Side-chain swaps in a nanobody designed against a bacterial SRPBCC family protein

The target, an SRPBCC family protein: MADTVSESVKINATPEEVMAVIANLEDYPNWGGGFTGVEIVSTHDDGAAKDVAFSIATPMGKDTYEISYIWTGNDGVSWTLNNDEDGKPKSSMMKKLAGSYTLEAEGSGTKVTYELEIDPKIPMMGFMKKKAAATIVDQALNGLKKRVES

The starting nanobody, numbered sequentially rather than by an antibody scheme: EVQLVESGGGLVQPGGSLRLSCAASGRFSRLIGMGWYRQAPGKGRELVAGISGNGGSTGYADSVKGRFTISRDNAKNTLYLQMNSLRPEDTAVYYCAFVDLILEGRGSYLLHYWGQGTLVTVSS

Here is the predicted structure of the unmutated complex.
Amino acid sequence: MADTVSESVKINATPEEVMAVIANLEDYPNWGGGFTGVEIVSTHDDGAAKDVAFSIATPMGKDTYEISYIWTGNDGVSWTLNNDEDGKPKSSMMKKLAGSYTLEAEGSGTKVTYELEIDPKIPMMGFMKKKAAATIVDQALNGLKKRVES
Amino acid sequence: EVQLVESGGGLVQPGGSLRLSCAASGRFSRLIGMGWYRQAPGKGRELVAGISGNGGSTGYADSVKGRFTISRDNAKNTLYLQMNSLRPEDTAVYYCAFVDLILEGRGSYLLHYWGQGTLVTVSS
């Protein structure tokens, strides 16, 4: 099994308010890391983003990965890394990538749980995969909390 | 720009020792860890040893456990692989890798930086 990491944070906002920030994909460069672009490749019938390509600047140039979203209203969202028509991952670095936010009302706020699983193409020691996943989860949750509460 | 330069490879007899070095320069966003990989002729690149970014955790492939030691010098940003009790099957080009995590909000990008490789030949 690839390493899966899960962490939670309490955010002082309603689930609707938290989900609005999560769903505002174009805003991610303003509270996220090294994004250079977000392209909505397809949408669900209700207009919500489905396939989304993310771009990042690397020392080797621009790189892109593509994920598919499944939205469950104010309860959460999940995503998985897309494959191309030949079954190859739409990522230069990952074989598999899957994550989710789960939102639960908690008093006047929201408990947000972020789960992440990564499976890099290049073999890594398990403690490194876990550390990478934990770092991603921790920074994503803290960034989300900060963005929602500011 | 991140650059990695390996050194310390060479020809050695079975049972001998070598110490590989990997000098890193440049800046990392969030350094997760470092590792040594090797590629023997006609085979894929395999993980040999890894060390966490803070030096607190190490791991080894079963084939080298007990014979190889990974270490680092934070002051010089240098990664080492001490290889003892070398065997002919250890013959390979050895590569160092530094693994950086570039954070981008909802998702993240895992980037491996590689050196050019250094050849280790174990032969009588």
């Amino acid at each position: 099994m690839a390493d899966t990491v899960s962490e939670s944070v309490k955010i002082n906002a309603t689930p609707e308010e938290v989900m609005a920030v999560i769903a505002n994909l174009e805003d991610y460069p303003n509270w996220g890391g090294g994004f250079t672009g977000v392209e909505i490749v397809s949408t669900h019938d209700d207009g919500a983003a489905k396939d989304v390509a993310f771009s990042i600047a690397t020392p080797m140039g621009k790189d892109t990965y593509e994920i598919s979203y499944i939205w469950t209203g104010n309860d959460g969202v999940s995503w998985t890394l897309n494959n191309d028509e030949d079954g190859k991952p739409k990522s230069s670095m990952m074989k598999k990538l899957a994550g989710s936010y789960t939102l639960e009302a908690e008093g006047s706020g929201t408990k947000v749980t972020y789960e992440l699983e990564i499976d890099p193409k290049i073999p890594m020691m398990g403690f490194m995969k876990k550390k990478a996943a934990a770092t991603i989860v921790d920074q994503a949750l803290n960034g989300l909390k900060k963005r929602v509460e500011s | 720009e991140v650059q990695l330069v390996e050194s310390g490879g060479g020809l050695v007899q079975p049972g001998g020792s070598l110490r590989l070095s990997c000098a890193a320069s440049g800046r990392f966003s969030r350094l997760i860890g470092m590792g040594w990989y090797r590629q023997a002729p006609g085979k894929g690149r395999e993980l040999v040893a890894g060390i966490s970014g803070n030096g607190g955790s190490t791991g080894y492939a079963d084939s080298v456990k007990g014979r190889f030691t990974i270490s680092r010098d934070n002051a010089k940003n240098t990664l080492y692989l001490q290889m003892n009790s070398l065997r002919p099957e250890d013959t390979a080009v050895y590569y160092c890798a530094f693994v950086d995590l570039i954070l981008e909000g909802r998702g993240s990008y895992l980037l491996h930086y590689w050196g050019q490789g250094t050849l280790v030949t174990v032969s009588s």

All structures and binding effects described here are computed, and none has been measured.

The first variant carries G50R and L101M. In the binder, CDR2 residue G50 grazes target M125 and F127, while CDR3 residue L101 packs on target helix residues A132, T135 and I136. The variant is predicted to bind far less readily. No reliable pose emerges, so crowding by the arginine is only a possibility, and the starting design remains the current lead.

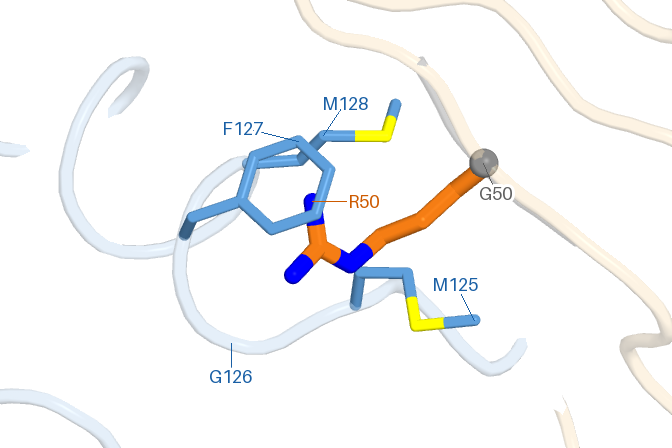
G50R modelled on the earlier pose near target M125, F127 and M128, with the old side chain gray, the new one orange and the target blue. Each close-up shows one of several predicted models, with close polar atoms joined by dashes; the description keeps to bonds found in a majority of the models.

L101D and I102N come next, changing that helix-facing leucine and its neighbor, which rests on target strand residue I56. The computed hold is much weaker, again without a dependable pose. Polar groups probably lose too much hydration against these largely nonpolar surfaces.

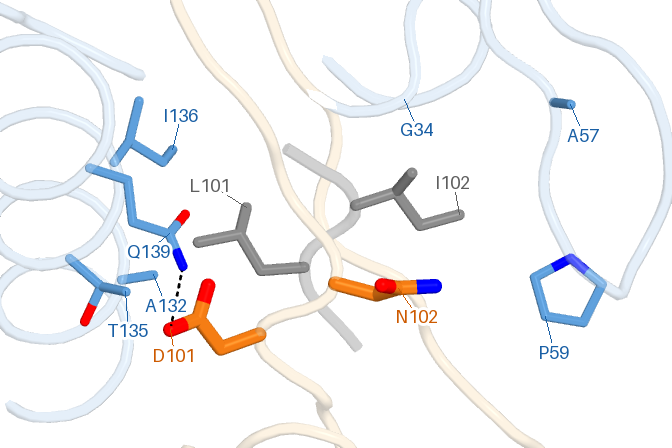
L101D and I102N near target P59, A132, T135 and I136.

L103R, R106G and Y109R all alter CDR3. L103 packs on target Q139 and shares a backbone hydrogen bond with G34. R106 reaches target Y28, W79 and Y101, bonding to Y69 and the Y114 backbone. Y109 lies on target I56, T58, D63 and M93 and hydrogen-bonds to D63 and S92. Together the swaps disfavor predicted binding. R103 keeps only Q139, G106 makes glancing contacts and R109 keeps only T58, losses that plausibly outweigh a new bond from binder S108 to target Q139.

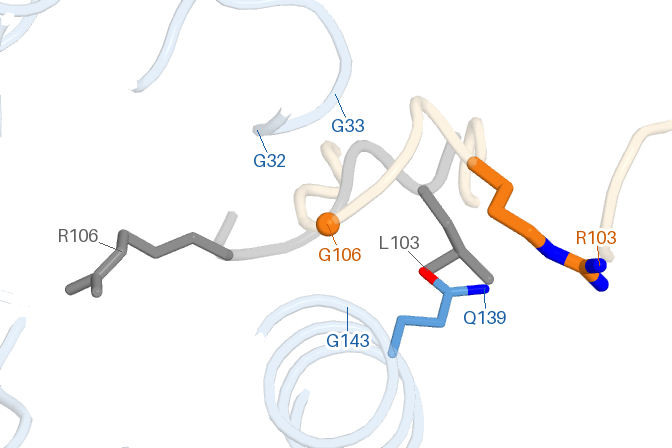
R106G and L103R near target G32, G33, Q139 and G143, with the earlier binder overlaid on the new pose.

Another variant combines G107D, Y109W and L111V. G107 skims target Y65, Y109 has the contacts just described, and L111 packs on target P59. The binder is predicted to bind about as before, so the current lead stays. W109 keeps target I56 and T58 without the hydrogen bonds, while D107 and V111 touch only lightly. Gains and losses may cancel.

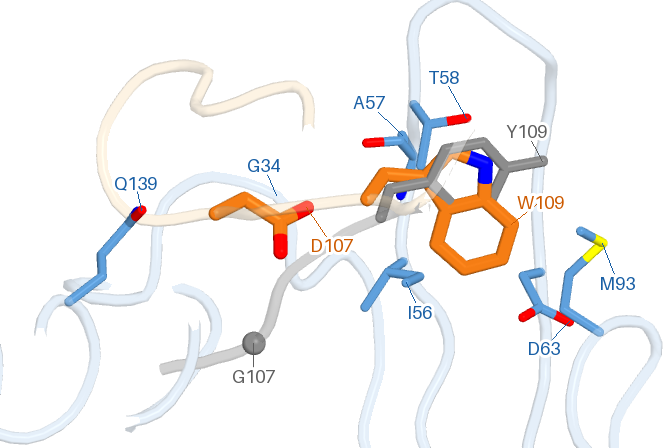
Y109W and G107D near target G34, I56, T58 and D63, with the earlier binder overlaid on the new pose.

G107Y alone puts a ring on the glycine beside target Y65. The modelled hold is stronger. Y107 packs on target F35, I56 and Y65, and binder R106 gains target W31. The ring probably fills a hydrophobic space that glycine leaves empty, and this variant becomes the current lead.

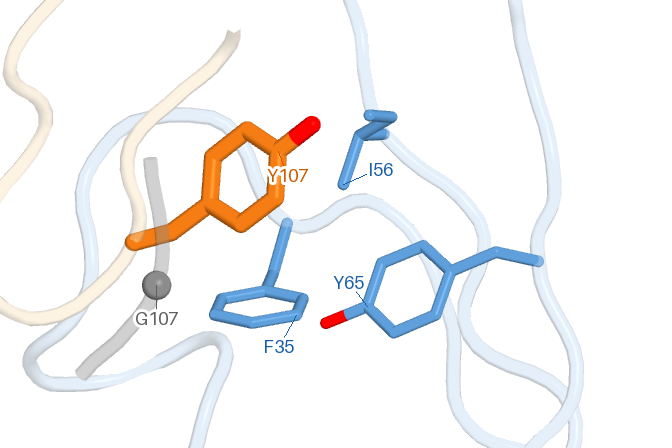
G107Y among target F35, I56 and Y65, with the earlier binder overlaid on the new pose.

S52T, L101V and L110S follow. S52 in CDR2 meets target F127, L101 lies on the target helix, and L110 packs on target M94, P120 and M124. The combination strongly disfavors computed binding and yields no trustworthy pose. Shortening both leucines may remove needed hydrophobic contact.

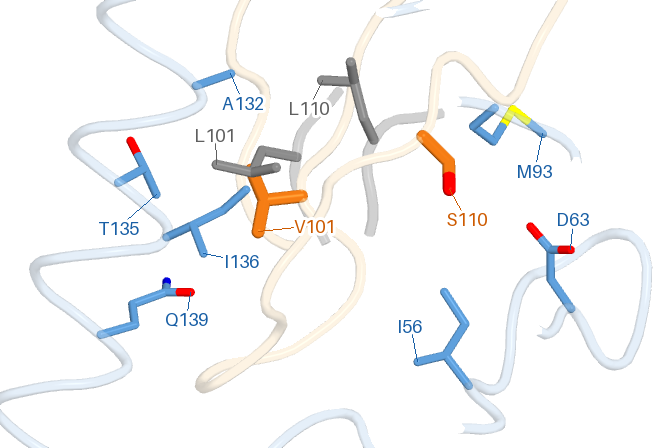
L110S and L101V near target M93, A132, T135 and I136.

The next swaps are S57M, R106Y and L111T. S57 in CDR2 touches target F127, R106 packs on target W31 and bonds to the Y28 backbone, and L111 rests on target P59 and M60. The binder is now expected to bind more readily. M57 keeps F127, Y106 keeps W31, and T111 only brushes target M93. Methionine may cover the phenylalanine better than serine does, but no swap is isolated, and all three enter the current lead.

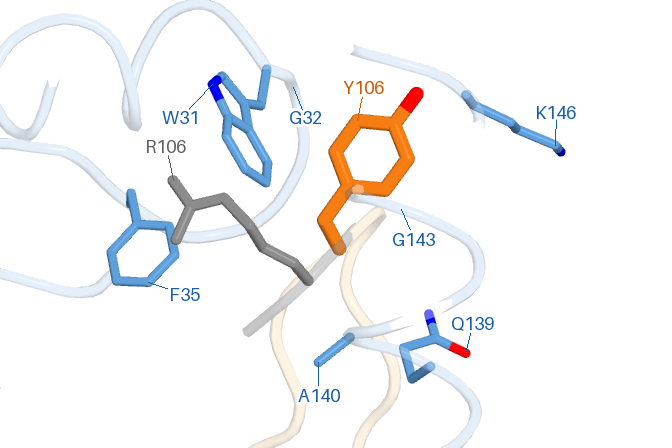
R106Y near target W31, G32, G143 and K146.

I102T, S108N and Y109W are then combined. I102 now sits on target P59, S108 on target I136, and Y109 on target I56, T58 and M93, with a hydrogen bond to D63. The predicted hold is weaker. T102 and N108 barely reach the target, and W109 gains target Y65 but loses T58 and the D63 bond. Binder L103 and G105 also let go of target Q139, suggesting a looser loop overall.

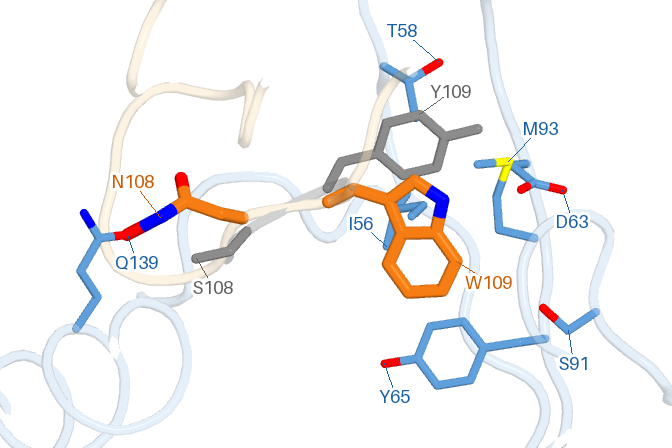
Y109W and S108N near target I56, D63, Y65, M93 and Q139.

I32Y changes a CDR1 residue nestled against target helix residues M128, K131 and A132. Applied to the current lead, it sharply disfavors predicted binding. Y32 finds no stable contact, the pose moves, and the binder's CDR3 loses packing on target P59, M128 and Q139. The ring is probably too large for this spot.

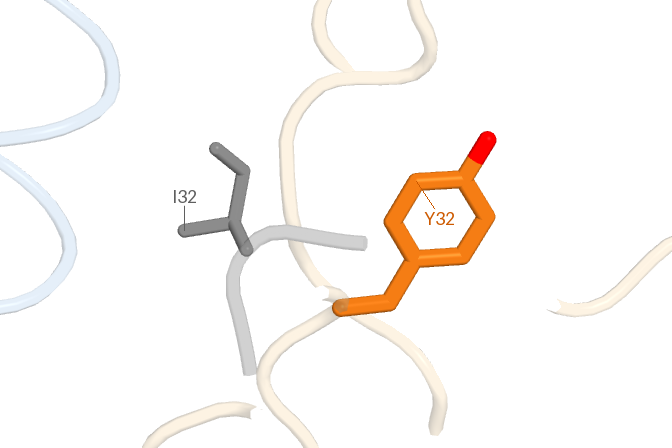
I32Y with the earlier binder overlaid on the new pose and no target residues drawn.

L101F swaps only the leucine on target T135 and I136. The variant is predicted to bind much less readily. F101 touches the same residues, but binder I102 leaves target P59, Y107 leaves target I56, and G105 loses its backbone bond to target Q139. The rigid ring seems to displace the surrounding loop.

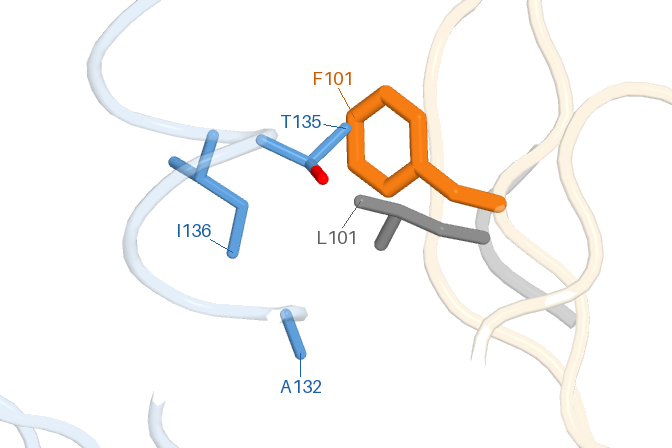
L101F beside target A132, T135 and I136.

V99I and I102W enlarge CDR3 residues that pack, respectively, on target M124 and M128 and on target P59. The computed hold is stronger. I99 now meets target I122 and M124, while W102 stays on P59, where an indole could stack well against proline. Binder Y106 moves from target W31 to N142 and hydrogen-bonds to K146, and Y107 gains a backbone bond with target G32. The benefit may come from this resettling, and both swaps join the current lead.

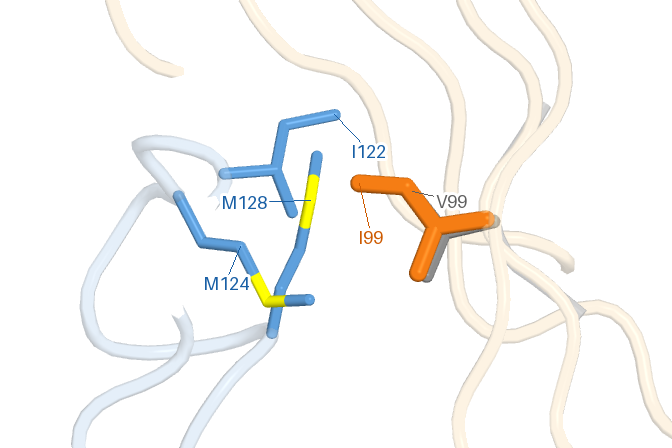
V99I beside target I122, M124 and M128.

R30K, L101F and Y106K come together. R30 in CDR1 grazes target T135, L101 packs on target T135 and I136, and Y106 lies along target N142, G143 and K146, bonding to the last. They greatly disfavor modelled binding. K30 remains marginal, F101 adds target Q139, and K106 trades the helix for a backbone bond with target G34. Binder G105 and Y107 lose their backbone bonds. Since L101F is harmful alone, the lysines' share is unknown.

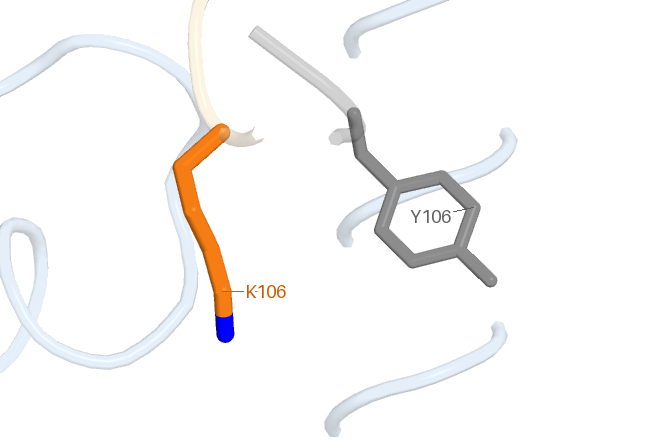
Y106K with the earlier binder overlaid on the new pose and no target residues drawn.

Next are G59D, L101Y and Y109L. G59 in CDR2 skims target M125 and F127, L101 holds the target helix, and Y109 spans target I56, T58, D63 and M93. The binder is expected to bind far less readily. D59 presses a charge against the nonpolar pair, L109 cannot hydrogen-bond to D63, and Y101 reaches target Q139 as binder G105 loses its bond there. Any of these could contribute.

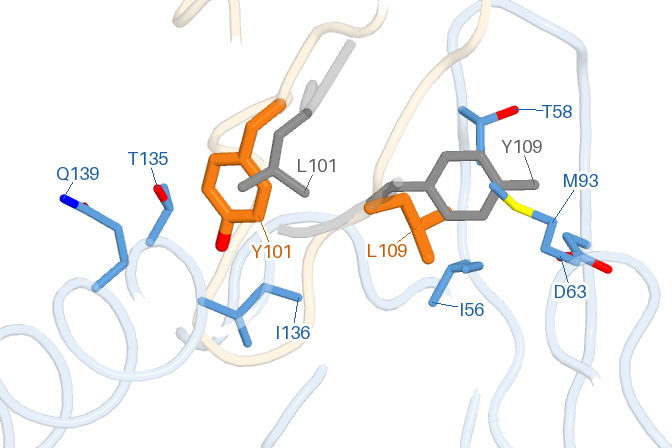
Y109L and L101Y near target I56, D63, M93, T135 and I136.

M57V and Y109R replace the methionine on target F127 and the tyrosine bonded to target D63. The predicted hold is weaker. V57 keeps F127 and R109 forms a salt bridge with D63, but R109 leaves target I56 and binder I99 loses target I122 and M124. The charge pair apparently does not repay the lost packing.

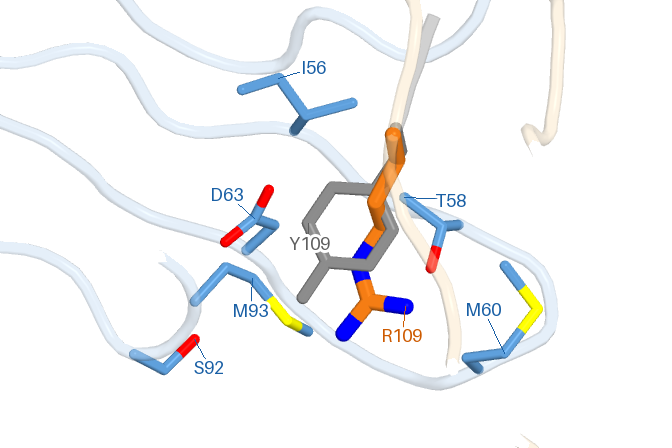
Y109R near target I56, T58, M60, D63 and M93.

G33M, E104R and Y109Q follow. Binder G33 in CDR1 brushes target M128, E104 rests on target G33 and G34, and Y109 is still bonded to target D63. The set disfavors computed binding. M33 packs on target M124 and M128 and R104 keeps the glycines, but Q109 loses target D63 and M93. Binder I32, L47 and S52 each shed contact, perhaps pushed aside by the methionine.

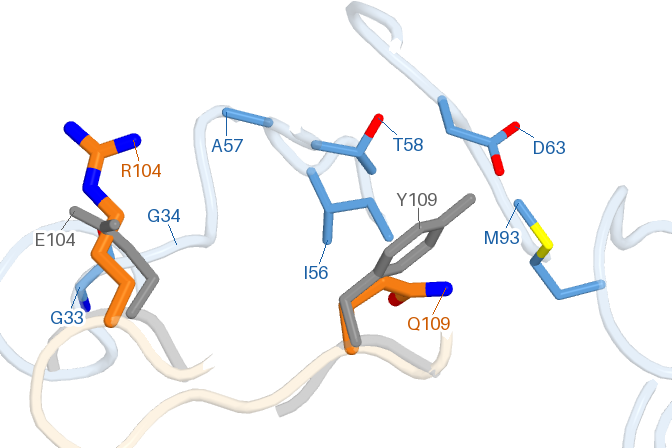
Y109Q and E104R near target G33, G34, I56, T58 and D63.

Y113L alters a CDR3 residue that hardly reaches target M60. The variant is predicted to bind far less readily. L113 actually packs on M60, yet binder Y106, Y107 and Y109 lose their links to target N142, G32 and D63, respectively. The local contact does not explain the result; the tyrosine may support the loop's shape.

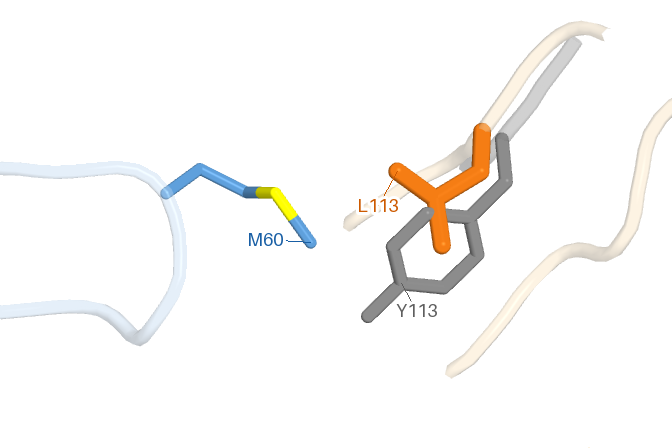
Y113L beside target M60.

Y109R is also paired with H112L, changing the tyrosine on target I56, T58, D63 and M93 and a histidine on target I122. The modelled hold is weaker. L112 keeps I122, but R109 touches only I56, with no salt bridge this time, and binder Y106 loses its bond to target K146. Arginine seems to settle less reliably here than tyrosine.

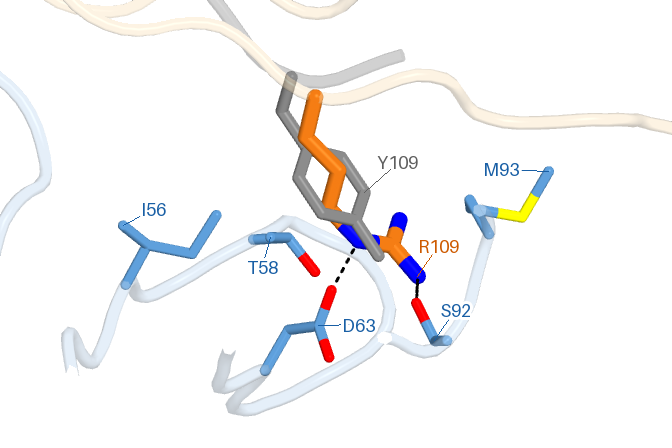
Y109R near target I56, T58, D63, S92 and M93.

The best design carries S57M, V99I, I102W, R106Y, G107Y and L111T. It has a confidently modelled interface and is predicted to bind far better than the start.

Its sequence: EVQLVESGGGLVQPGGSLRLSCAASGRFSRLIGMGWYRQAPGKGRELVAGISGNGGMTGYADSVKGRFTISRDNAKNTLYLQMNSLRPEDTAVYYCAFIDLWLEGYYSYLTHYWGQGTLVTVSS

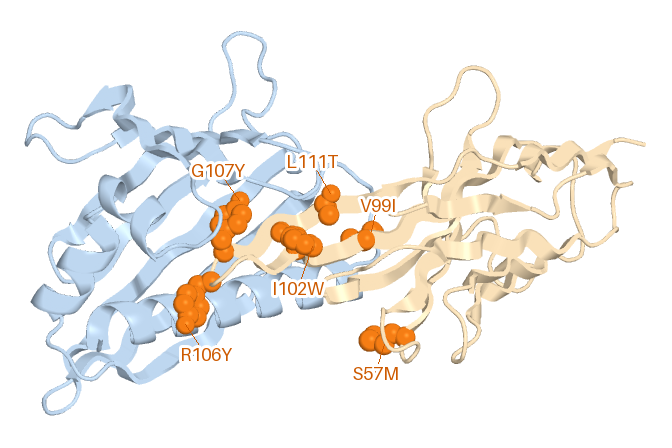
The final complex, with the target pale blue, the binder pale orange and the changed side chains as orange spheres.

The predictions favor a largely hydrophobic binder with an aromatic-rich CDR3. Against the target helix, they favor the branched aliphatic side chains of I32 and L101. The clearest gain is Y107, whose ring lies on target F35 and I56. Y109 combines packing on target I56, T58 and M93 with a hydrogen bond to D63, although it is never swapped alone. W102 on target P59, Y106 by K146, I99 on I122 and M124, and M57 on F127 are favored as parts of combinations. Binder Y37, L47, L110, H112 and W114 cover the target loop from P120 to M125, while the backbones of G105 and Y107 bond to target Q139 and G32.

The predictions argue against rings at binder positions 32 and 101, against leucine in place of Y113 and, less directly, against small polar residues at 102 or arginine at 109. An added contact tends to help only when the rest of CDR3 stays well seated.